# Substitutions in a minibinder against a MalT-like TPR protein

A tyrosine stood out on the target's largely helical binding surface, offering both an aromatic ring to pack against and a hydroxyl for hydrogen bonding. The target was a MalT-like TPR region domain-containing protein from Burkholderiales, and its partner was an 82-residue minibinder with four helices. All structures and outcomes here were computed, and none was tested in the laboratory.

Target sequence: MATWTAFPYAGDYNFDSDSVKKNWARLHIGDLEPLPKDRALLQAWAHFHNGDFQKAVTLGQSLGLTGLNVANKAMCVYASYLEKHESRRQALFKEVAEQAEKQLEQDATNFNARYLRAYALSRYSQSISVAKALAQGLGATIKADLEDVIRQQPKHLDAHVALGSFHAEVIDKVGNLIGAMAYGANKDIGLNLFTKAVQLNMQSAFCMLEYAHAMLMLGGEEMMKEASRMYQLAARAKPVDAPERLEVEMAKAELKD

Starting binder: GRSVKQHFEDDQWTDEQVKDALMRFYKKLRQQLIDAGASGATLDQLKREFQALLDEVDTGISPYADDDPRNVMKFYFKRARQ

In silico complex, binder last:
């Protein structure tokens, strides 16, 4: 069995089930994940926040459907930031999307299962032809999931970021006119979603990093200047956990180039 | 809506099937713009955007084929510098 790439900053985050519970509101301000009652589930989340992503997946999956949000989020963070092999990344995102769909069949109100399905499909779509993604209607599924998450949870920061990124990515890859006619993609709608996410948490490195990505996708001299400023804000953020540390370090790496 | 399995199964479409779907979509969108009184410049923009999609089908190259998730930002940043 292939060994996962280790979190490069091991030991910097040392949550256990008690301290993750104590810090739950701060750690989950972005996704509004409900505080678990089960101590094994709290331990899986502690692994996730420590950067022990493979342990979070293993323990989360062992708990059945109730453990899939932490397992799937760990798979998404690992695949996005640490997995170097494209085929392994694709397999992880497909697994997340399939598992999240099973969760939604049992409980359609699980808004983080819906968010993680959309996130995984978004990352998967980046690995296939833009023409095929358009013909398959993949973007319609992603957009509907994220809009539903926001409708159900208006303060879901991470869904605002993902939907803002969706608008920018569609415009960049499909074109402004086709994007508008096929998906309702709109530069101002996308930028407003990021502004809302900033209002929900001005310290979110995830928001700052993805906002910078979106500005690069939208292009133009003013967007390029603002993207550089946003990378600087992301690089100076003080991460609260291992996933946010990876986002901060990615921003630092981009600025050094 | 479509299931996740249906999305992953559509990867089996041939290039010709994709192009045919795109051309039908283009004709529909072009007619909608004409009916709405769109300018010639808008119709030219639609044509350019669809031609870029058709060209991508011919190349068969994923824009992310060489990219690591940790380097996706470098792809867009490098492209923006061009």
């Amino acid at each position: 069995m292939a060994t996962w790439t280790a979190f490069p900053y091991a030991g910097d985050y040392n949550f256990d089930s008690d301290s993750v519970k104590k810090n739950w509101a701060r750690l989950h301000i972005g996704d509004l994940e409900p505080l678990p009652k089960d101590r094994a589930l709290l331990q899986a989340w502690a692994h996730f926040h420590n950067g022990d992503f493979q342990k979070a997946v293993t323990l989360g999956q062992s708990l059945g459907l109730t453990g899939l949000n932490v397992a799937n989020k760990a798979m998404c963070v690992y695949a996005s930031y640490l997995e170097k092999h494209e085929s392994r990344r694709q397999a992880l995102f497909k697994e997340v999307a399939e598992q999240a769909e099973k969760q939604l069949e049992q409980d359609a109100t699980n808004f983080n299962a819906r968010y993680l399905r959309a996130y995984a499909l978004s990352r998967y779509s980046q690995s296939i032809s833009v023409a095929k993604a358009l013909a398959q209607g993949l973007g319609a599924t992603i957009k509907a999931d994220l809009e539903d998450v926001i409708r159900q949870q208006p303060k879901h920061l991470d869904a605002h970021v993902a939907l803002g990124s969706f608008h920018a990515e569609v415009i960049d890859k499909v074109g402004n006119l086709i994007g508008a006619m096929a998906y309702g993609a709109n530069k101002d709608i996308g930028l407003n979603l990021f502004t809302k996410a900033v209002q929900l948490n001005m310290q979110s490195a995830f928001c700052m990093l993805e906002y910078a990505h979106a500005m690069l996708m939208l292009g133009g001299e003013e967007m390029m200047k603002e993207a550089s400023r946003m990378y600087q804000l992301a690089a100076r953020a003080k991460p609260v956990d291992a996933p946010e540390r990876l986002e901060v370090e990615m921003a630092k790496a981009e600025l050094k180039d | 809506g479509r299931s996740v399995k249906q999305h992953f199964e559509d990867d089996q479409w041939t290039d010709e099937q994709v192009k045919d779907a795109l051309m039908r979509f283009y004709k529909k969108l072009r007619q909608q713009l004409i009916d709405a009184g769109a300018s010639g410049a808008t119709l030219d923009q639609l044509k350019r955007e669809f031609q870029a999609l058709l060209d991508e089908v011919d190349t068969g190259i994923s824009p992310y084929a060489d990219d690591d998730p940790r380097n996706v930002m470098k792809f867009y940043f490098k492209r923006a510098r061009q």

Each variant was made from the template, meaning the best design up to that point. Below, positions up to 82 are the binder's, while higher numbers, including that tyrosine, Tyr124, are the target's.

## 1. E56I/D68Q

The E56I/D68Q variant looked like a worse binder than the template in the prediction. Glu56, in binder helix 3, had hydrogen-bonded to the target backbone at Val130 and Ala131, which an isoleucine side chain cannot do. Loop residue 68 lost only marginal contacts, and the binder shifted. The missing hydrogen bonds were the likelier cause, although neither substitution was tested alone.

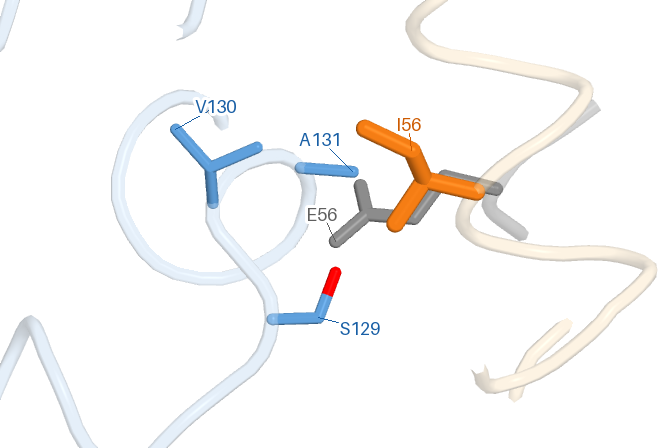
E56I near Ser129, Val130 and Ala131, with the old side chain gray, the new one orange and target residues blue. In every panel, a dashed line is a polar contact in that particular model; the text goes by what most predictions agree on, which may be fewer bonds.

## 2. Y64F

Carrying Y64F, the binder was unchanged in predicted binding, and the template was kept. The loop tyrosine had rested against target Gln126, Ser127 and Lys173, whereas phenylalanine retained only Lys173. The hydroxyl apparently contributed little in this template.

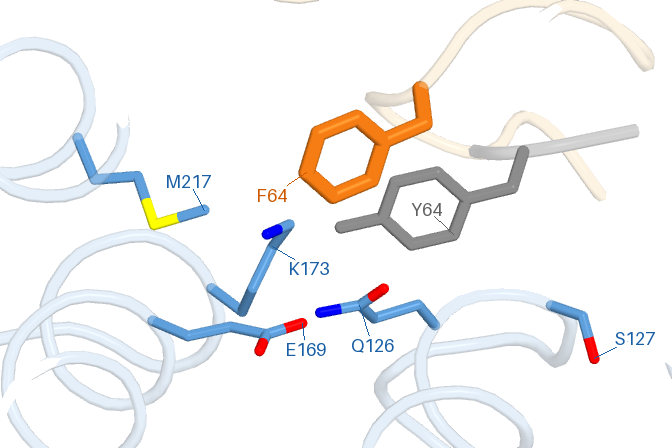
Y64F with target Gln126, Ser127 and Lys173.

## 3. H7Y/L29F

The bottom line on H7Y/L29F was that predicted binding was unaffected. In helix 1, Tyr7 preserved histidine's hydrogen bond to target Thr141 and added contact with Gln136. In helix 2, Phe29 kept target Met181 and reached Ala182, which binder Phe25 relinquished. The larger rings seemed mostly to redistribute packing and were not retained.

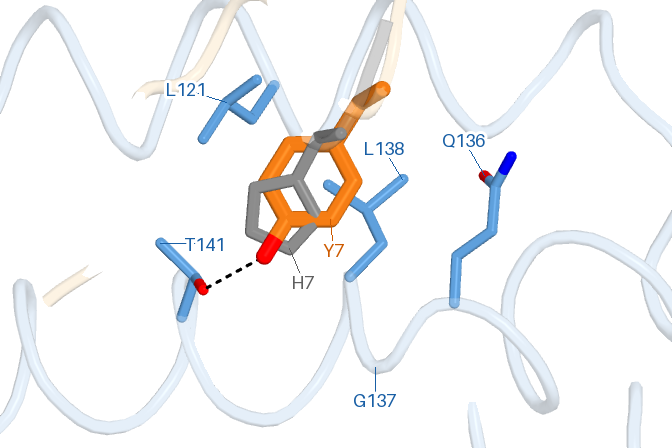
H7Y with target Gln136, Leu138 and Thr141.

## 4. E49L/K74M

In the E49L/K74M variant, predicted recognition of the target was far poorer. Glu49, in helix 3, had hydrogen-bonded to the backbone of target Asn176, Leu177 and Ile178, while leucine merely touched Val174. In helix 4, Met74 gave up lysine's salt bridge to target Asp257 and met Gln126 as the binder shifted. Either polar loss could have contributed.

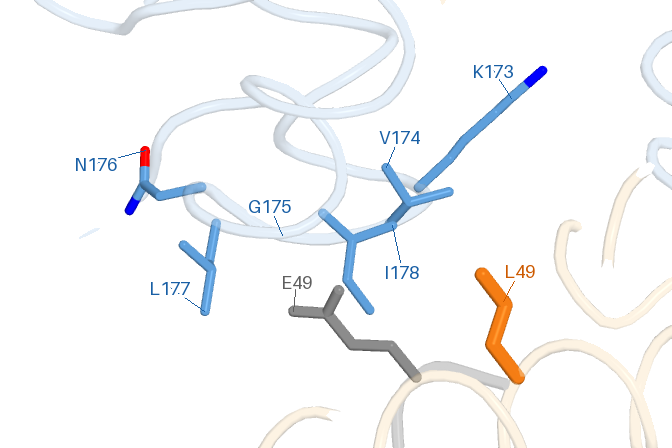
E49L beside the target stretch from Lys173 to Ile178.

## 5. E49I

As modelled, E49I was a loss for binding. Isoleucine still leaned on target Ile178, but the backbone hydrogen bonds vanished and the binder moved again. Those target residues begin a helix, where exposed backbone NH groups suit a carboxylate. This single substitution suggested that Glu49 served as a cap that hydrophobic packing could not replace.

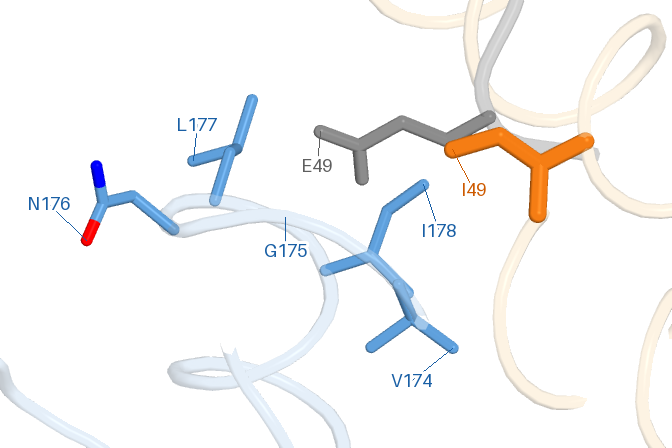
E49I with target Gly175, Asn176, Leu177 and Ile178.

## 6. D11E/L53D

D11E/L53D yielded a binder expected to grip the target less firmly than the template. Glu11, in helix 1, kept the hydrogen bond to target Tyr124 and added a salt bridge with Lys94. In helix 3, Asp53 abandoned leucine's contact with target Val130 and lay against Val174. Placing a charge among nonpolar groups plausibly cost more than the salt bridge returned.

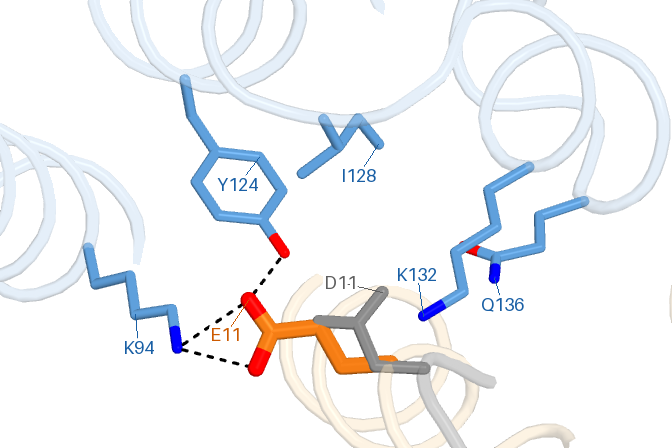
D11E with target Lys94, Tyr124 and Lys132.

## 7. V4W/E56T

The V4W/E56T variant looked like a far worse binder in the prediction. Trp4 occupied valine's site around target Ala97 and Arg117, but nearby binder residues Arg2 and His7 lost their hydrogen bonds to the target. Thr56, shorter than glutamate, made none to the Val130 and Ala131 backbone. Crowding around helix 1 and the loss of another helix cap may both have mattered.

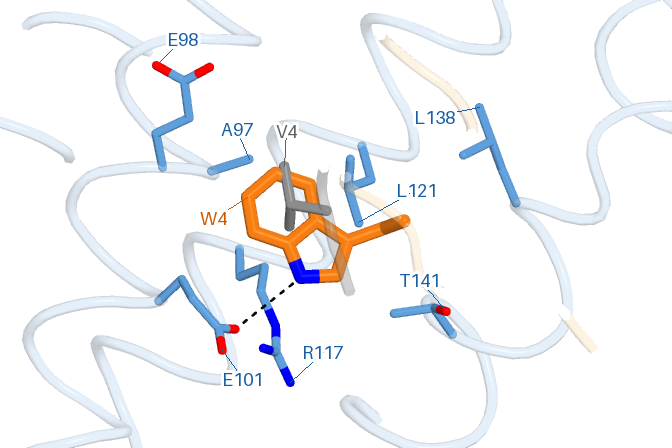
V4W with target Ala97, Glu98, Glu101, Arg117 and Leu121.

## 8. L46R

Carrying L46R, the binder was severely impaired in predicted binding. Leu46, in helix 3, had lain against target Leu177. With arginine, the binder could not be placed reliably, so no new contacts could be read. A long, charged side chain was probably a poor match for this hydrophobic patch.

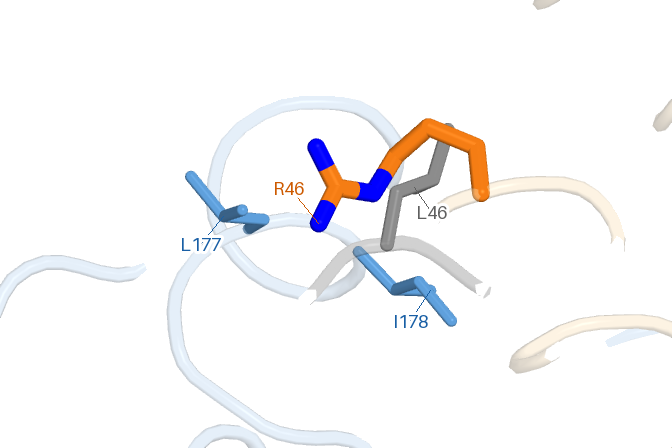
L46R with target Leu177 and Ile178.

## 9. R2K/A21V

For R2K/A21V, the bottom line was improved predicted binding, and this variant became the template. Lys2, in the opening loop, preserved arginine's hydrogen bond to the backbone of target Gln136. Val21, in helix 2, reached target Ala135, where alanine had made no lasting contact, and binder Trp13 gained contact with Gln136. Filling a small nonpolar gap was a plausible explanation, but the substitutions were not separated.

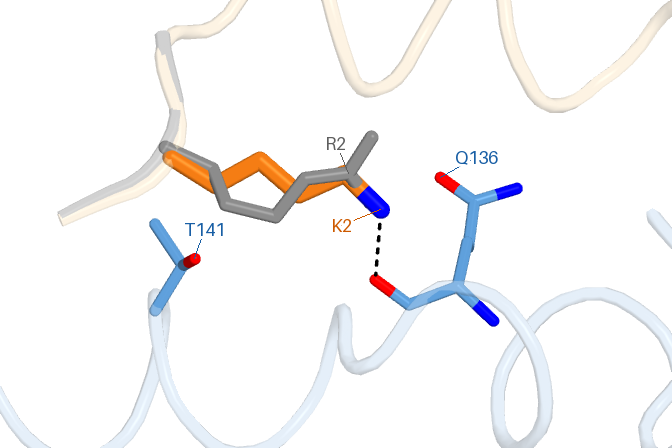
R2K with target Gln136 and Thr141.

## 10. K2R/D67E

In the K2R/D67E variant, computed recognition of the target was poorer. The restored Arg2 made the same backbone hydrogen bond to target Gln136, and loop residue 67 only grazed target Arg89 with either side chain. Binder Trp13 lost contact with Gln136, while His7 gained a hydrogen bond to its backbone. These small exchanges did not clearly explain the decline.

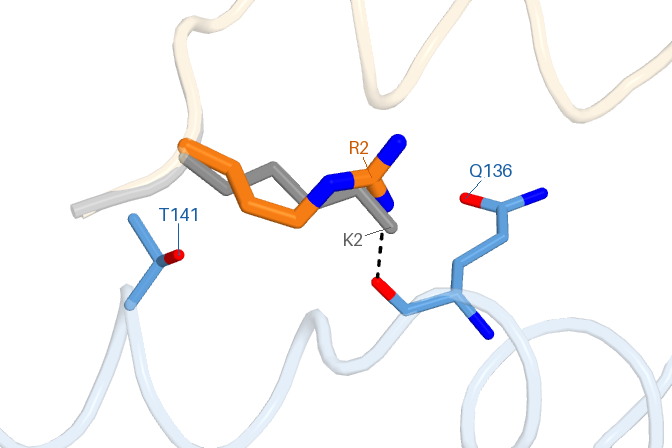
K2R with target Gln136 and Thr141.

## 11. L54F/F77K

By the prediction, L54F/F77K was a gain for binding, and both substitutions entered the template. Position 54, in helix 3, had no persistent target contact before or after. In helix 4, Lys77 kept target Met224 but lost Leu216, while binder Ala80 gained contact with Glu221. Phe54 might have improved the binder's internal packing, or lysine might have suited the nearby acid, but the contacts left the cause open.

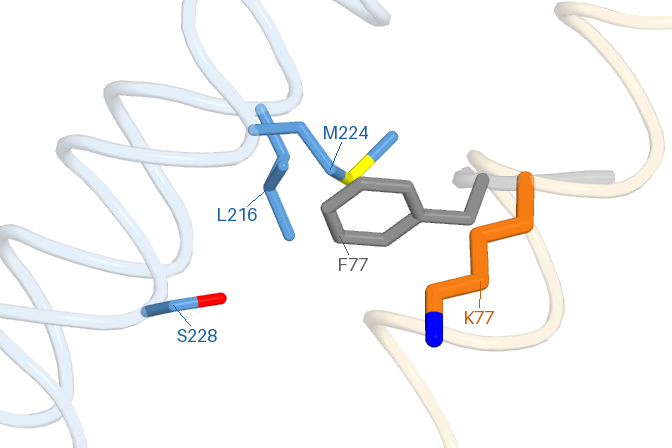
F77K with target Leu216, Met224 and Ser228.

## 12. V4M/Q45W

V4M/Q45W yielded a binder predicted to hold the target less firmly. Met4 kept valine's partners, and Trp45, in helix 3, met target Leu177 as glutamine had. However, binder His7 lost contacts with target Gln136 and Thr141. His7 had also been disturbed in the variant containing V4W, hinting that bulk at position 4 unsettled its neighbor, though Trp45 could have shared the blame.

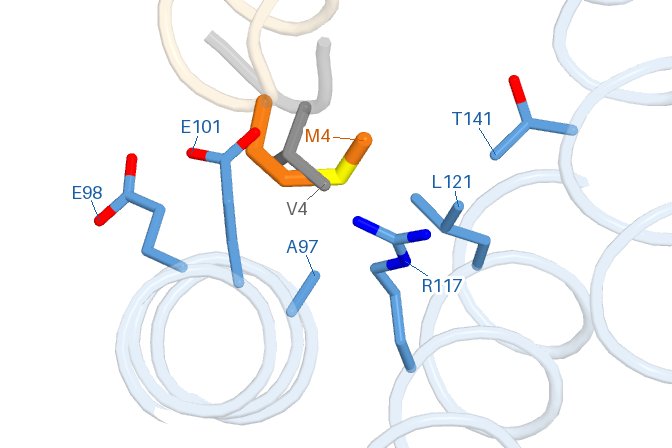
V4M with target Ala97, Glu101, Arg117 and Thr141.

## 13. E49F

The E49F variant was modelled as a worse binder than the template. The ring found hydrophobic partners in target Leu134, Val174 and Ile178, but forfeited glutamate's backbone hydrogen bonds. As with leucine and isoleucine, nonpolar contact apparently could not compensate for the cap.

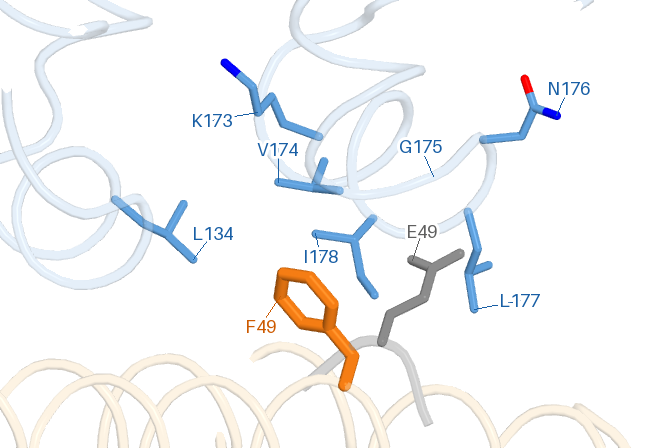
E49F with target Leu134, Val174, Leu177 and Ile178.

## 14. A80K

Carrying A80K, the binder matched the template in predicted binding, so alanine stayed. Near the end of helix 4, lysine kept contact with target Glu221 and added Gly220, without forming a salt bridge. The position seemed to have room for a longer side chain but little use for it.

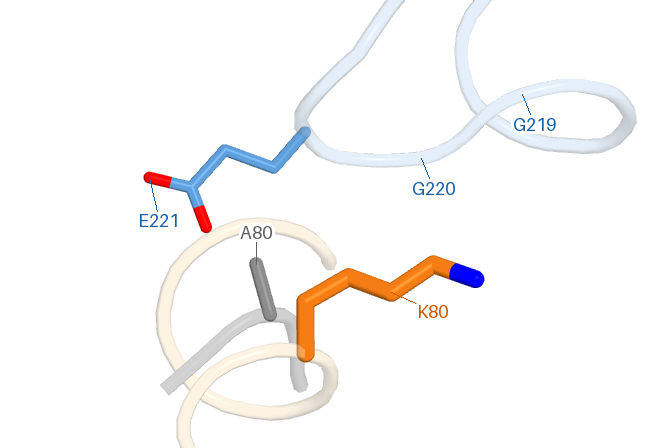
A80K with target Gly219, Gly220 and Glu221.

## 15. D11N

The verdict on D11N was that computed binding was unaffected, and it was not carried forward. Asparagine preserved the hydrogen bonds to target Tyr124 and Lys132, the latter through its own backbone, and added one to Gln136. A negative charge therefore appeared unnecessary here.

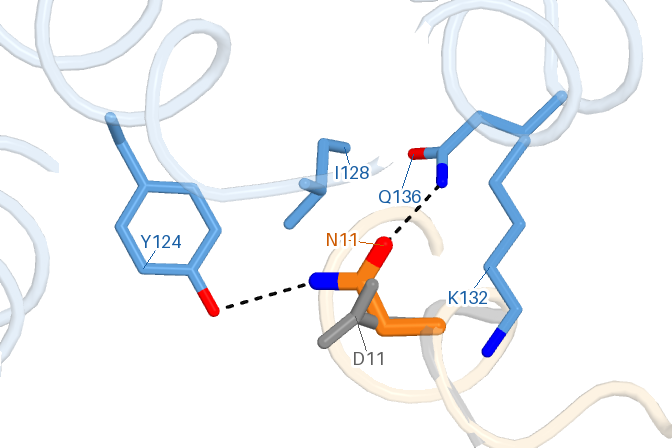
D11N with target Tyr124, Lys132 and Gln136.

## 16. D67Y

In the D67Y variant, predicted recognition of the target was better, making it the new template. Asp67 had lacked a stable partner, and tyrosine only brushed target Gln126. Nearby, however, binder Tyr64 gained contact with Val130, while Arg70 hydrogen-bonded to the backbone of target Glu83 and no longer held its charge close to Lys84. The benefit was probably indirect, through a resettled loop. Charge relief alone seemed insufficient, since D11N had also provided it.

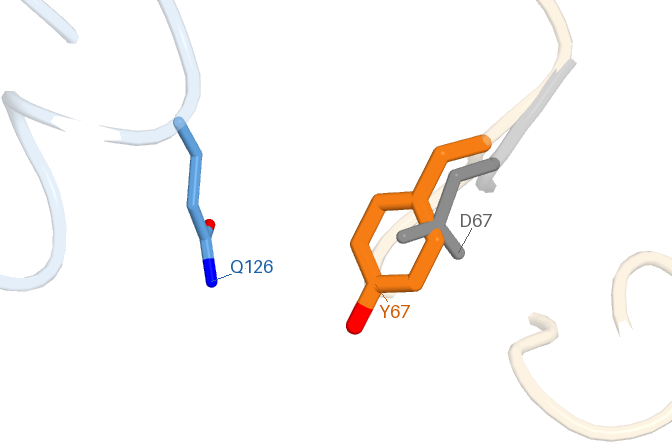
D67Y with target Gln126.

## 17. D10F/Q45D

As computed, D10F/Q45D was a non-event for binding, and the template stood. Phe10, in helix 1, touched target Gln136 as aspartate had, while Asp45 largely withdrew from Leu177. Binder Asp11 gained a salt bridge with target Lys94, but Trp13 lost its packing against Ala135 and Gln136. These changes may have offset one another.

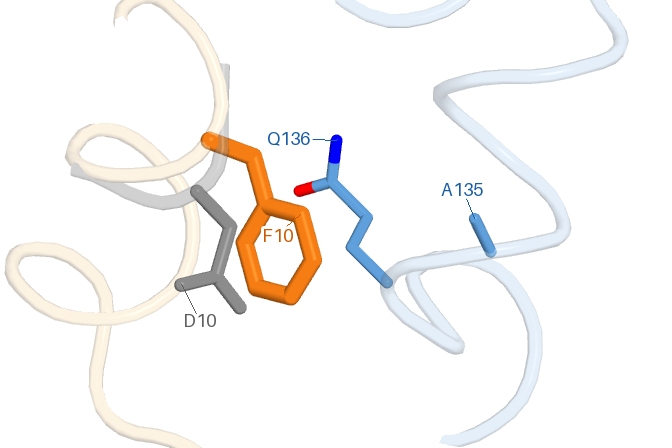
D10F with target Ala135 and Gln136.

## The final design and what the target wants

The best design was variant 16, which carried R2K/A21V/L54F/D67Y/F77K. It was predicted to bind far better than the start, with a confidently modelled interface.

Final binder: GKSVKQHFEDDQWTDEQVKDVLMRFYKKLRQQLIDAGASGATLDQLKREFQALFDEVDTGISPYADYDPRNVMKFYKKRARQ

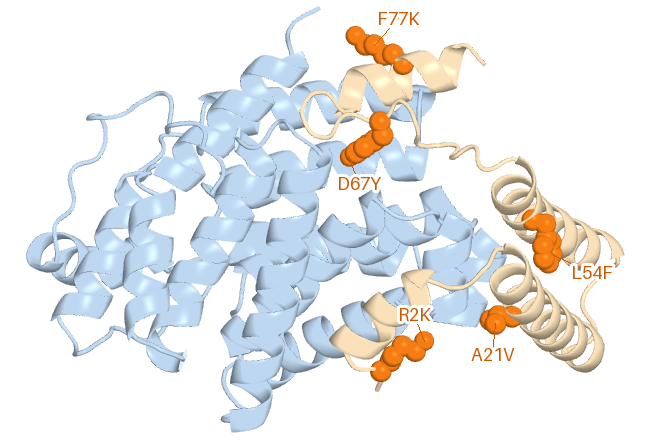
The final complex, with the target pale blue, the binder pale orange and side chains that differ from the start as orange spheres.

The predictions favored glutamates at binder positions 49 and 56, each accepting backbone hydrogen bonds at the start of a target helix. The evidence was firmest for Glu49, which was substituted on its own. Around these caps, they favored nonpolar side chains: Leu46 against target Leu177 and, judging from paired substitutions, Leu53 against Val130 and Val21 against Ala135.

In helix 1, the preferred arrangement had a compact Val4, with hydrogen-bonding side chains at 7 and 11 facing target Thr141 and Tyr124. Tyrosine was favored at loop position 67 despite scant direct contact, whereas Lys2, Phe54 and Lys77 were supported only as members of pairs. The predictions argued against trading the capping glutamates for hydrophobic residues, putting charge at 46 or 53, and, more tentatively, adding bulk at position 4.